# Editing a nanobody against a CheY-like chemotaxis protein

The target is a CheY-like chemotaxis protein from Parvularcula: MQALRVTEDASDGAPPLELEGARILLAEDEFLIALGLQMEFEERGALVTVVDSVAAGLELLHQGFDAAVLDVRLADGDVYPLADALRAAGIGFVFHSGHADAGELRERYPGADALSKPVWPTALLKAVVAIGAG

The starting binder is a nanobody, numbered sequentially along its chain: QVQLQESGGGLVQPGGSLRLSCAASGSLPSINLMGWYRQTPGNQRELVATIISTGSTYYADSLKGRFTISRENAENTVYLQMNSLKPEDTAIYYCKYIALRRGGPGEEYWGQGTQVTVSS

Structure prediction before any mutation:
């Protein structure tokens, strides 16, 4: 149904990557999961910053981010203080959780998607792209 | 441009209490984080507690229950109430202010530090 975009401003052919230039905060304390997600996002043009703790995430917020992907449980506790700070700063986020926390997350953060682990990488990517697309 | 003025450090016996304060002044954006870090010789600064301008708090797990962070919004002042102090709480305590901005990078500021010594 939807037509291709009528105007295309790509100077040398291919359209920009889905996450081209997007600054993404990835809060995940399982190294191989974090690495895999980072590679997936970077292949789509993102600039990914990985933290494994709430403290590290809070420490880096001043760098500025367009979106975040948050595990609900990190090395130093529940992610909620970081999520609250992101919300206060107007930065959209999605949860990537291995817990059955969806009801509480929806009540506390009604505008944020929550995707249960294991999730297909494309589903998480789609959720992140939706944040940037506004 | 944010300036931080810390106070309240000192020498205290084990089991005692201290209240640190940090007053922020200057060009203060409405969305910010204020908090306390501490540093012992030979170690990196570690986060003790932080409070977001909207009221949310974070505490390092080992300090939970003994320390309380709070803020006076009208005064842009953050406090750290430290109770049941132990010798391992001896450190230089630094106030940190993080200015957040929508759509771009913010800024961070550190205080000069105040010494807390817990010794008999």
């Amino acid at each position: 149904m939807q037509a291709l975009r009528v105007t295309e401003d790509a100077s040398d052919g291919a359209p920009p990557l889905e996450l081209e230039g997007a600054r993404i905060l990835l809060a995940e304390d399982e190294f191989l999961i974090a690495l895999g997600l980072q590679m997936e996002f970077e292949e789509r043009g993102a600039l990914v910053t990985v933290v494994d703790s709430v403290a590290a995430g809070l420490e880096l917020l001043h760098q500025g981010f367009d979106a975040a992907v948050l595990d609900v449980r990190l090395a130093d506790g529940d992610v909620y203080p970081l999520a609250d700070a992101l919300r206060a700063a107007g930065i959209g986020f999605v949860f990537h959780s291995g817990h059955a926390d969806a009801g509480e997350l929806r009540e506390r953060y009604p505008g944020a998607d929550a995707l249960s682990k294991p999730v297909w990488p494309t589903a998480l990517l789609k959720a992140v792209v939706a944040i940037g697309a506004g | 441009q944010v300036q931080l003025q810390e106070s309240g450090g000192g020498l205290v016996q084990p089991g005692g209490s201290l209240r640190l304060s940090c007053a922020a002044s200057g060009s203060l954006p409405s969305i910010n984080l204020m908090g306390w870090y501490r540093q012992t010789p030979g170690n990196q600064r570690e986060l003790v507690a932080t409070i977001i301008s909207t009221g949310s708090t974070y505490y390092a797990d080992s300090l939970k229950g003994r320390f309380t962070i709070s803020r006076e919004n009208a005064e842009n002042t953050v406090y750290l109430q430290m109770n049941s102090l132990k010798p391992e709480d001896t450190a230089i305590y630094y106030c940190k202010y993080i200015a957040l901005r929508r759509g771009g990078p913010g800024e961070e500021y550190w205080g000069q530090g105040t010494q807390v010594t817990v010794s008999s």

All structures and outcomes here are computed rather than measured, with each edit's effect inferred from a prediction of the complex.

## E107D

Binder E107, in CDR3, only grazes target H62, and E107D shortens its acidic side chain. True or false: with E107D, the binder is no longer predicted to bind as well as the parent sequence, meaning the best design so far?

False; it is predicted to bind about as well. D107 grazes H62 too, so the length of this side chain probably matters little. The parent sequence stays unchanged.

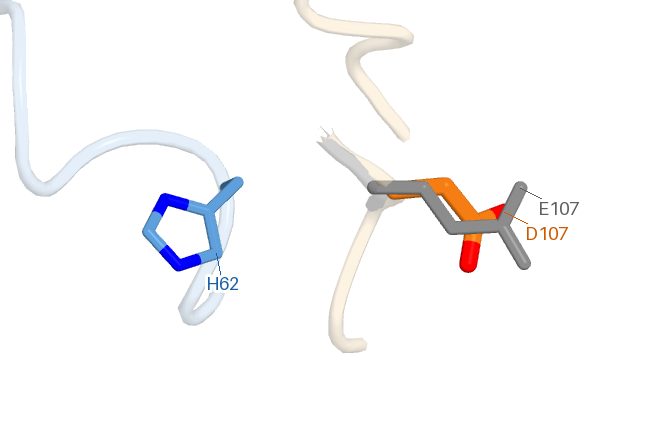
E107D beside target H62, with the old side chain in gray, the new one in orange and the target's residues in blue. In every panel, a dashed line is a polar contact in that particular model; some don't hold up in repeat predictions, and the text doesn't count them.

## S56R

Binder S56, in CDR2, rests against target D84 and hydrogen-bonds to it. Is predicted binding lower or higher after S56R?

Much lower, and the edit is dropped. No reliable bound structure emerges. Arginine might seem a natural partner for aspartate, but serine already reaches D84, and a much longer side chain probably has too little room.

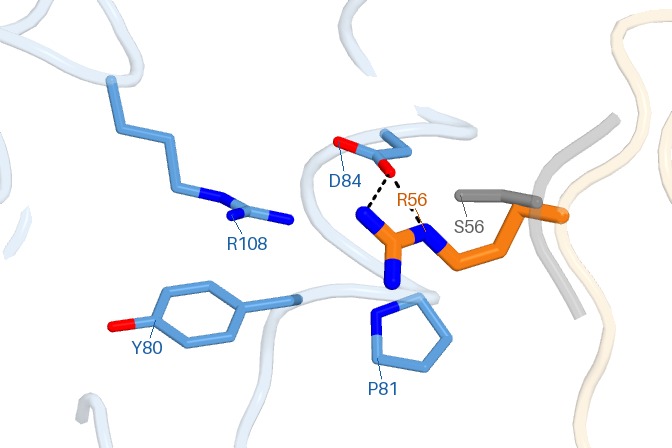
S56R with target Y80, P81, D84 and R108.

## L33I, T57V and Y58S

Binder L33, in CDR1, lies against target L58. In CDR2, T57 brushes target P81, while Y58 covers target V54, A55, L58, D76 and P81 and hydrogen-bonds to D76. Is the variant with L33I, T57V and Y58S predicted to bind better than, worse than or the same as the parent sequence?

Far worse, so none of the edits is kept. The binder's placement becomes uncertain. Losing the broad tyrosine ring is a plausible cause, but this design cannot separate the edits.

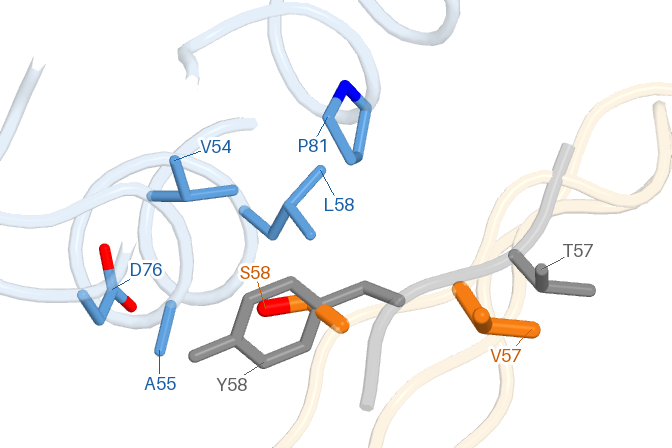
Y58S and T57V with target V54, A55, L58, D76 and P81.

## Y58I, K96Y and E107T

Y58I puts a branched hydrocarbon in place of the binder's ring over target V54, A55, L58, D76 and P81. In CDR3, K96Y and E107T replace residues that skim target E59 and H62, respectively. What is the predicted verdict on this combination?

Strongly detrimental, and it is discarded. There is no dependable model from which to read new contacts. Isoleucine is hydrophobic but cannot hydrogen-bond to D76, which may matter, although either CDR3 edit could contribute.

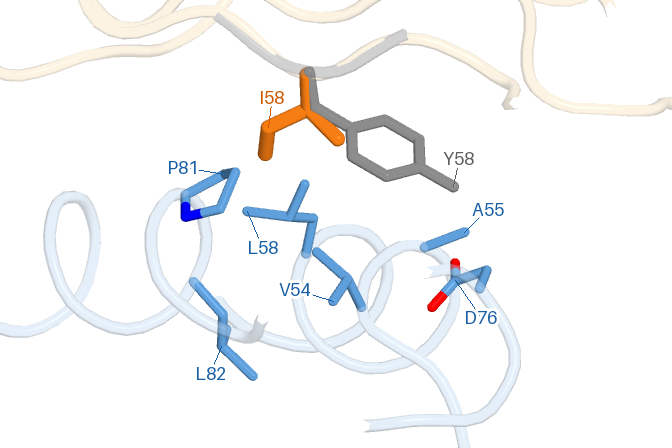
Y58I, laid onto the parent sequence's pose, with target V54, A55, L58, D76, P81 and L82.

## Y58R

Binder Y58 donates a hydrogen bond to target D76 and spreads its ring over the nonpolar residues nearby. Y58R substitutes a long, positively charged side chain. Is the binder's predicted binding improved by Y58R?

It appears not; it worsens sharply, and the parent sequence stands. The complex is no longer modelled with confidence. Arginine could in principle pair with D76, but it is probably a poor cover for target V54, A55, L58 and P81.

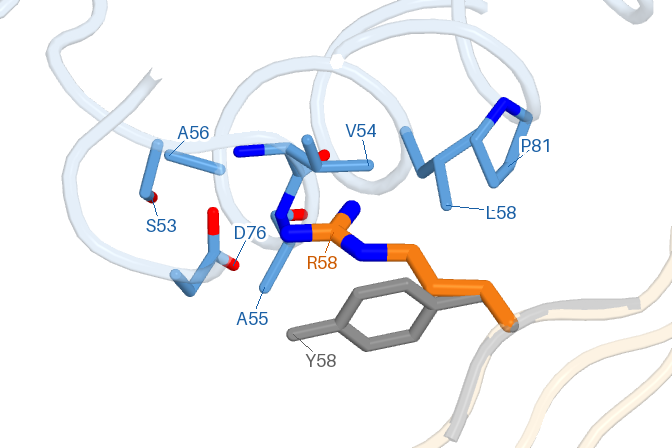
Y58R, laid onto the parent sequence's pose, with target S53, V54, A55, A56, L58, D76 and P81.

## S53N, L100F and G104R

Binder S53, in CDR2, has no consistent contact with the target. In CDR3, L100 nestles against target L61 and A89, and G104 just reaches target G64. True or false: with S53N, L100F and G104R, the binder is no longer expected to bind as well as the parent sequence?

True, it is expected to bind far less well, and the edits are set aside. No clear binding arrangement is found. Phenylalanine may be too bulky for the leucine's place, but no design tests L100F alone.

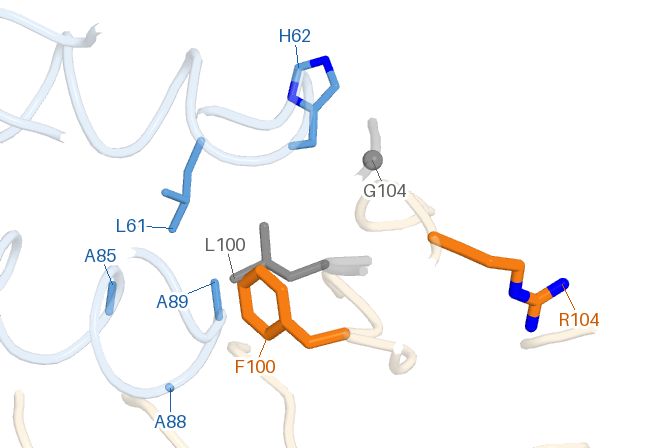
L100F and G104R with target L61, H62, A85, A88 and A89.

## S56L

The small hydroxyl side chain of binder S56 hydrogen-bonds to target D84, and S56L makes it larger and nonpolar. Does S56L lower or raise predicted binding?

It lowers it greatly, so serine stays. The model cannot place the binder reliably. Leucine offers the carboxylate no hydrogen bond, and together with S56R this suggests that the position needs something small as well as polar.

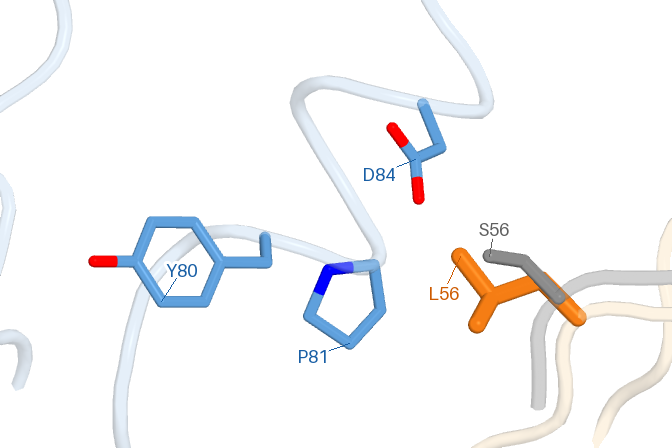
S56L with target Y80, P81 and D84.

## Y58S

On its own, Y58S keeps a hydroxyl at binder position 58 but removes the ring that lies across target V54, A55, L58, D76 and P81. Is this variant predicted to be better, worse or the same as the parent sequence for binding?

Much worse, with no trustworthy complex, and it is not kept. Serine is probably too short either to cover the patch or to reach D76. This edit alone is enough to account for the loss seen when it accompanies L33I and T57V.

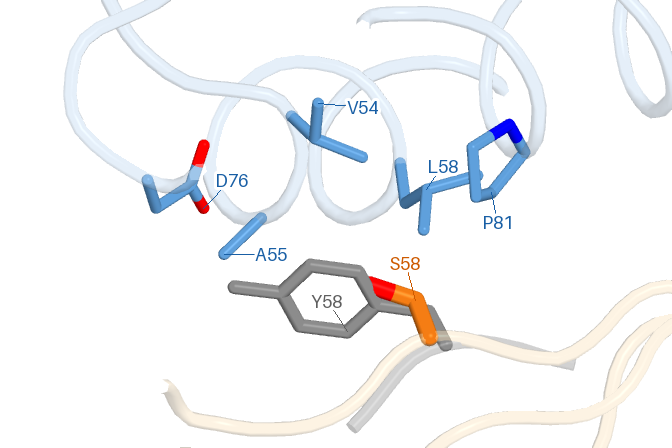
Y58S with target V54, A55, L58, D76 and P81.

## L33W, L100V and G106D

Binder L33 touches target L58, and binder L100 touches target L61 and A89. G106, in CDR3, forms a backbone-to-backbone hydrogen bond with target H62. What verdict does the prediction give on L33W, L100V and G106D?

Highly detrimental, so the parent sequence remains. The bound arrangement is left unresolved. Tryptophan could crowd the interface, valine could leave a gap and aspartate could distort the loop, but their shares cannot be told apart here.

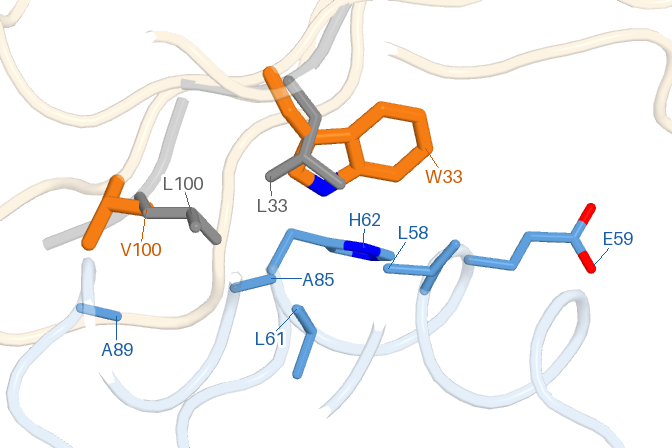
L100V and L33W, laid onto the parent sequence's pose, with target L58, E59, L61, H62, A85 and A89.

## Y58V

Y58V puts a short, nonpolar branch where the binder's tyrosine meets target V54, A55, L58, D76 and P81. Is the binder expected to bind better with Y58V?

It appears not; predicted binding worsens, though less drastically than with arginine or serine, and the edit is dropped. V58 still touches V54, A55 and P81, and binder S56 now rests on P81 too. The contact with target L58 and the hydrogen bond to D76 are gone, which likely explains the decline.

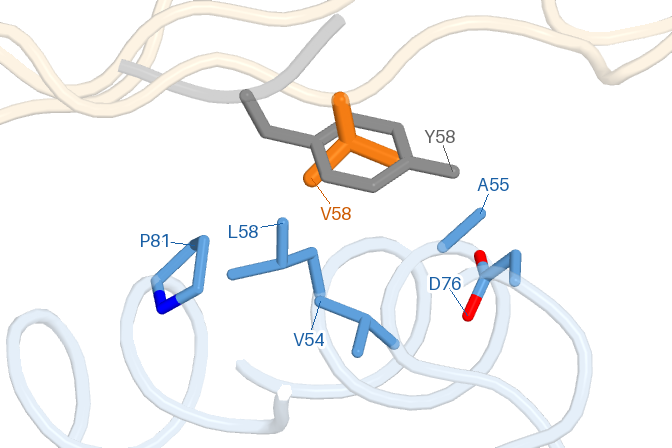
Y58V with target V54, A55, L58, D76 and P81.

## L33P

Binder L33 makes a leucine-to-leucine contact with target L58. True or false: with L33P, predicted binding falls below that of the parent sequence?

True, it falls a long way, and leucine is retained. The prediction settles on no convincing complex. Proline has less reach and no backbone NH, so it may both lose the contact and disturb the end of CDR1.

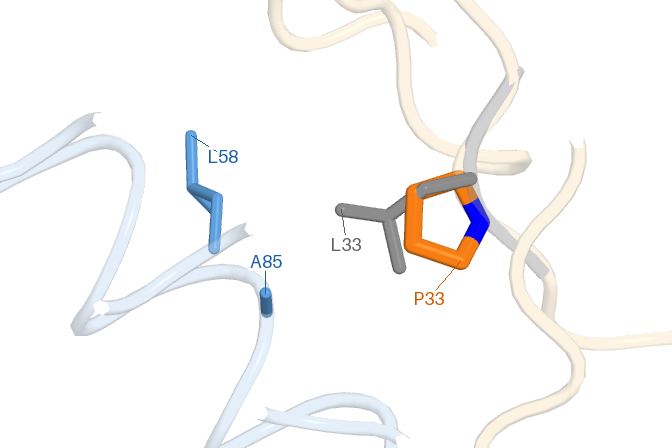
L33P, laid onto the parent sequence's pose, with target L58 and A85.

## G106D

Binder G106 hydrogen-bonds through its backbone to the backbone of target H62. Is modelled binding lower or higher after G106D alone?

Far lower, so the edit is not carried forward. The binder's position is again uncertain. Aspartate has the same backbone bonding groups, so the likely problem is that this close approach needs glycine's small size or flexibility. G106D by itself could explain the result of the design that also carries L33W and L100V.

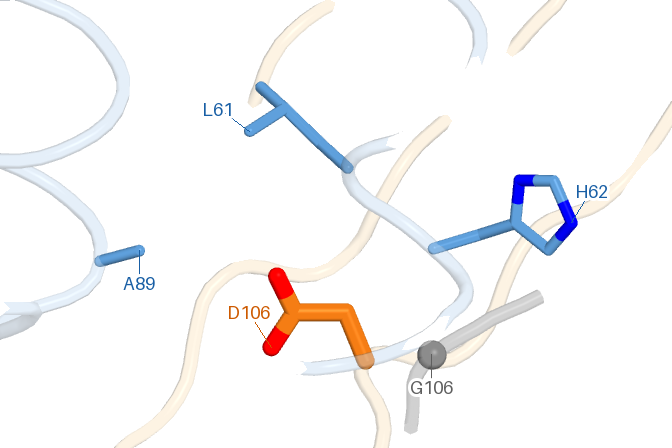
G106D with target L61, H62 and A89.

## I31F, Y58K and A99G

Binder I31, in CDR1, leans on target A88, and Y58 spans the patch from target V54 to D76 and P81. Binder A99, in CDR3, makes no lasting contact. With I31F, Y58K and A99G, is predicted binding better, worse or the same?

Far worse, and all three edits are discarded. No credible bound structure results. The other substitutions at position 58 make lysine a likely culprit, while the separate effects of I31F and A99G remain unknown.

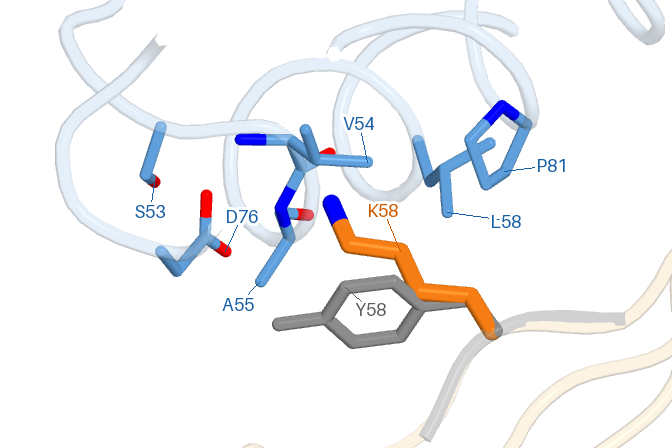
Y58K, laid onto the parent sequence's pose, with target S53, V54, A55, L58, D76 and P81.

## Y58M

Y58M offers a long, flexible, nonpolar side chain in place of the binder's tyrosine, which covers target V54, A55, L58 and P81 and bonds to D76. What is the computed verdict on Y58M?

Severely detrimental, with no well-defined complex, so tyrosine stays. Hydrophobicity alone seems insufficient; the patch probably suits a flat ring tipped with a hydrogen-bond donor. The contacts do not explain why valine fares less badly than methionine.

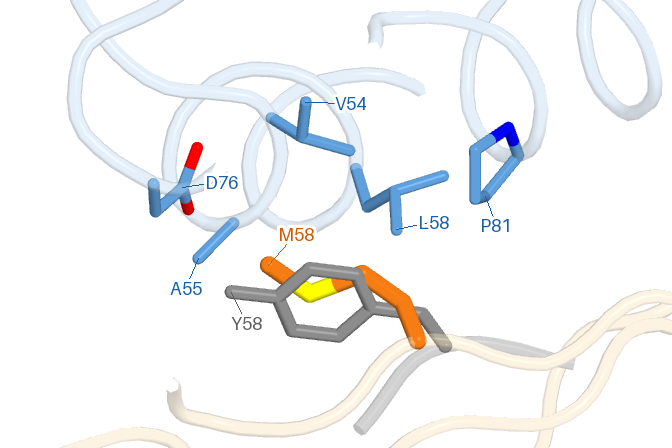
Y58M with target V54, A55, L58, D76 and P81.

## I31N

Binder I31 makes a nonpolar contact with target A88, and I31N swaps it for an amide of similar size. Is the binder improved by I31N in the prediction?

It appears so, and this design becomes the parent sequence. N31 hydrogen-bonds to the backbone of A88, and binder R102 gains a backbone-to-backbone hydrogen bond with target A89. Carbonyls near the end of a helix often lack partners, so an amide probably suits this spot better than a hydrocarbon.

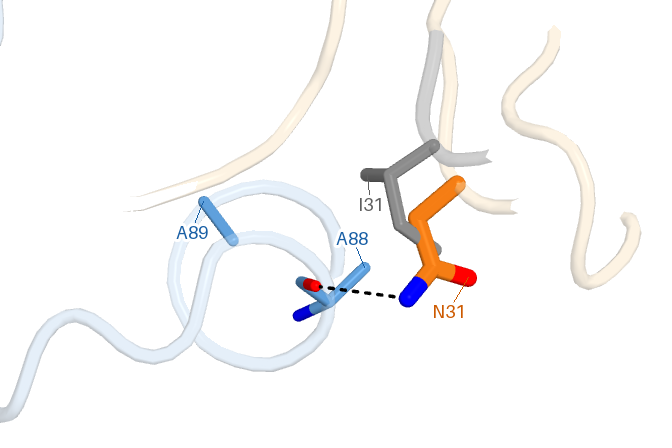
I31N with target A88 and A89.

## R101I

Binder R101, in CDR3, makes only glancing contact with target A89. True or false: with R101I, the binder is no longer predicted to bind as well as the parent sequence, which now carries I31N?

False; predicted binding is essentially the same, and the edit is not adopted. I101 is just as peripheral, which probably explains why losing the charge matters little. The backbone of binder G103 gains a hydrogen bond to target R23, without an evident benefit.

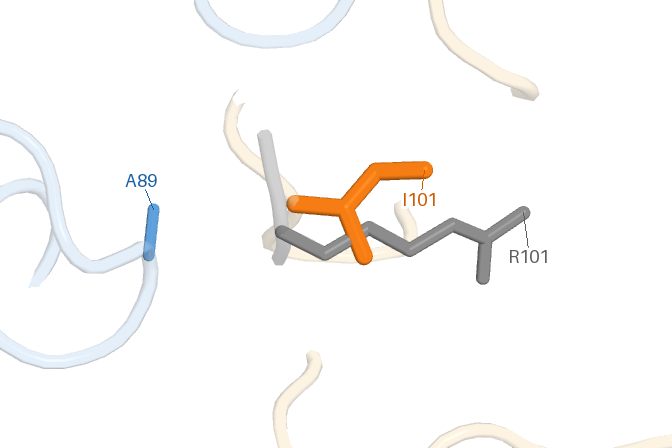
R101I beside target A89.

## I98L

Binder I98, in CDR3, sits against target H62, and I98L moves the side chain's branch one carbon outward. Is predicted binding lower or higher after I98L?

Higher, and I98L joins I31N in the parent sequence. L98 keeps H62 and also reaches target L61, so its shape probably fits this helix better. The G103 backbone bond to target R23 appears here too, but since it brings no gain with R101I, the added packing is the likelier explanation.

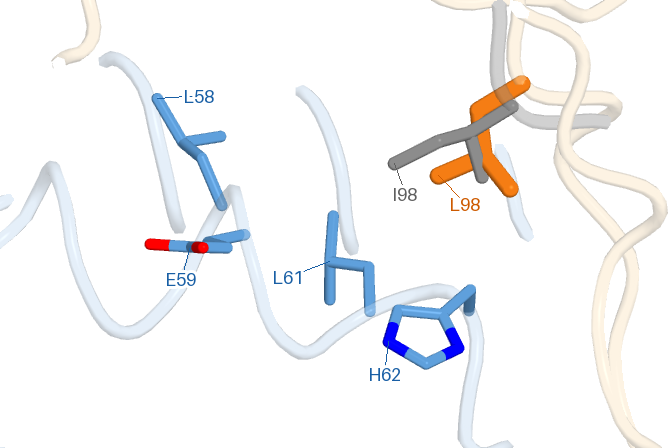
I98L with target L58, E59, L61 and H62.

## P29S, G104R and E108D

Binder P29, in CDR1, makes no regular contact with the target. In CDR3, G104 now brushes target R23, Q63 and G64, and E108 lies against target H62. Is the variant with P29S, G104R and E108D predicted to bind better than, worse than or the same as the parent sequence?

Better, and all three edits are kept. S29 still has no regular contact, and R104 only brushes the same residues. D108 stays against H62 and adds a hydrogen bond to it, perhaps because the shorter side chain positions the carboxylate well. That is a plausible source of the gain, but no design isolates it.

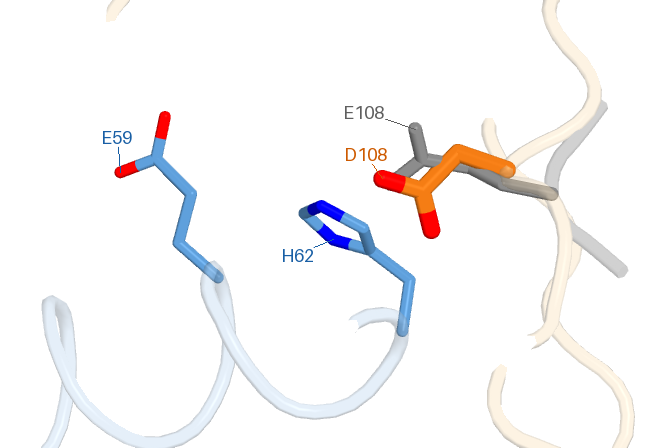
E108D with target E59 and H62.

## The resulting binder

The best design overall carries P29S, I31N, I98L, G104R and E108D: QVQLQESGGGLVQPGGSLRLSCAASGSLSSNNLMGWYRQTPGNQRELVATIISTGSTYYADSLKGRFTISRENAENTVYLQMNSLKPEDTAIYYCKYLALRRGRPGEDYWGQGTQVTVSS

It is predicted to bind far better than the starting nanobody, and its interface is modelled with confidence.

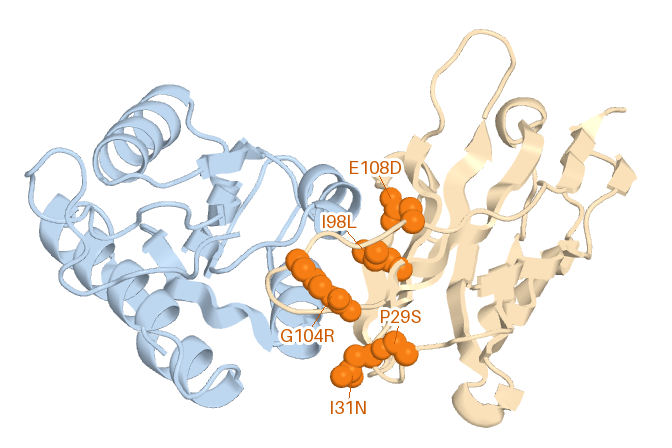
The whole final complex, with the target in pale blue, the binder in pale orange and the side chains that differ from the start as orange spheres.

## What this target wants from a binder

In CDR2, the predictions favor tyrosine at binder position 58, covering target V54, A55, L58 and P81 and hydrogen-bonding to D76. They also favor a small, polar serine at 56 facing target D84, with binder I52 against D84 and A85. Framework residues Y37 and L47 add contacts with target E59 and A55, respectively.

Around target L61 and H62, the predictions favor leucine at binder position 98, glycine at 106 and, less certainly, aspartate at 108. Near target A88 they favor asparagine at 31, although the final model shows it in contact without a clear hydrogen bond. Binder L100 rests on target A88 and A89, while the backbones of R102 and G103 bond to target A89, F65 and R23.

The predictions argue against replacing binder Y58, enlarging S56, putting proline at 33 or putting aspartate at 106. Peripheral positions 101 and 107 tolerate the single edits tried, but the modelled gains come with modest changes of shape or polarity that leave the central contacts intact.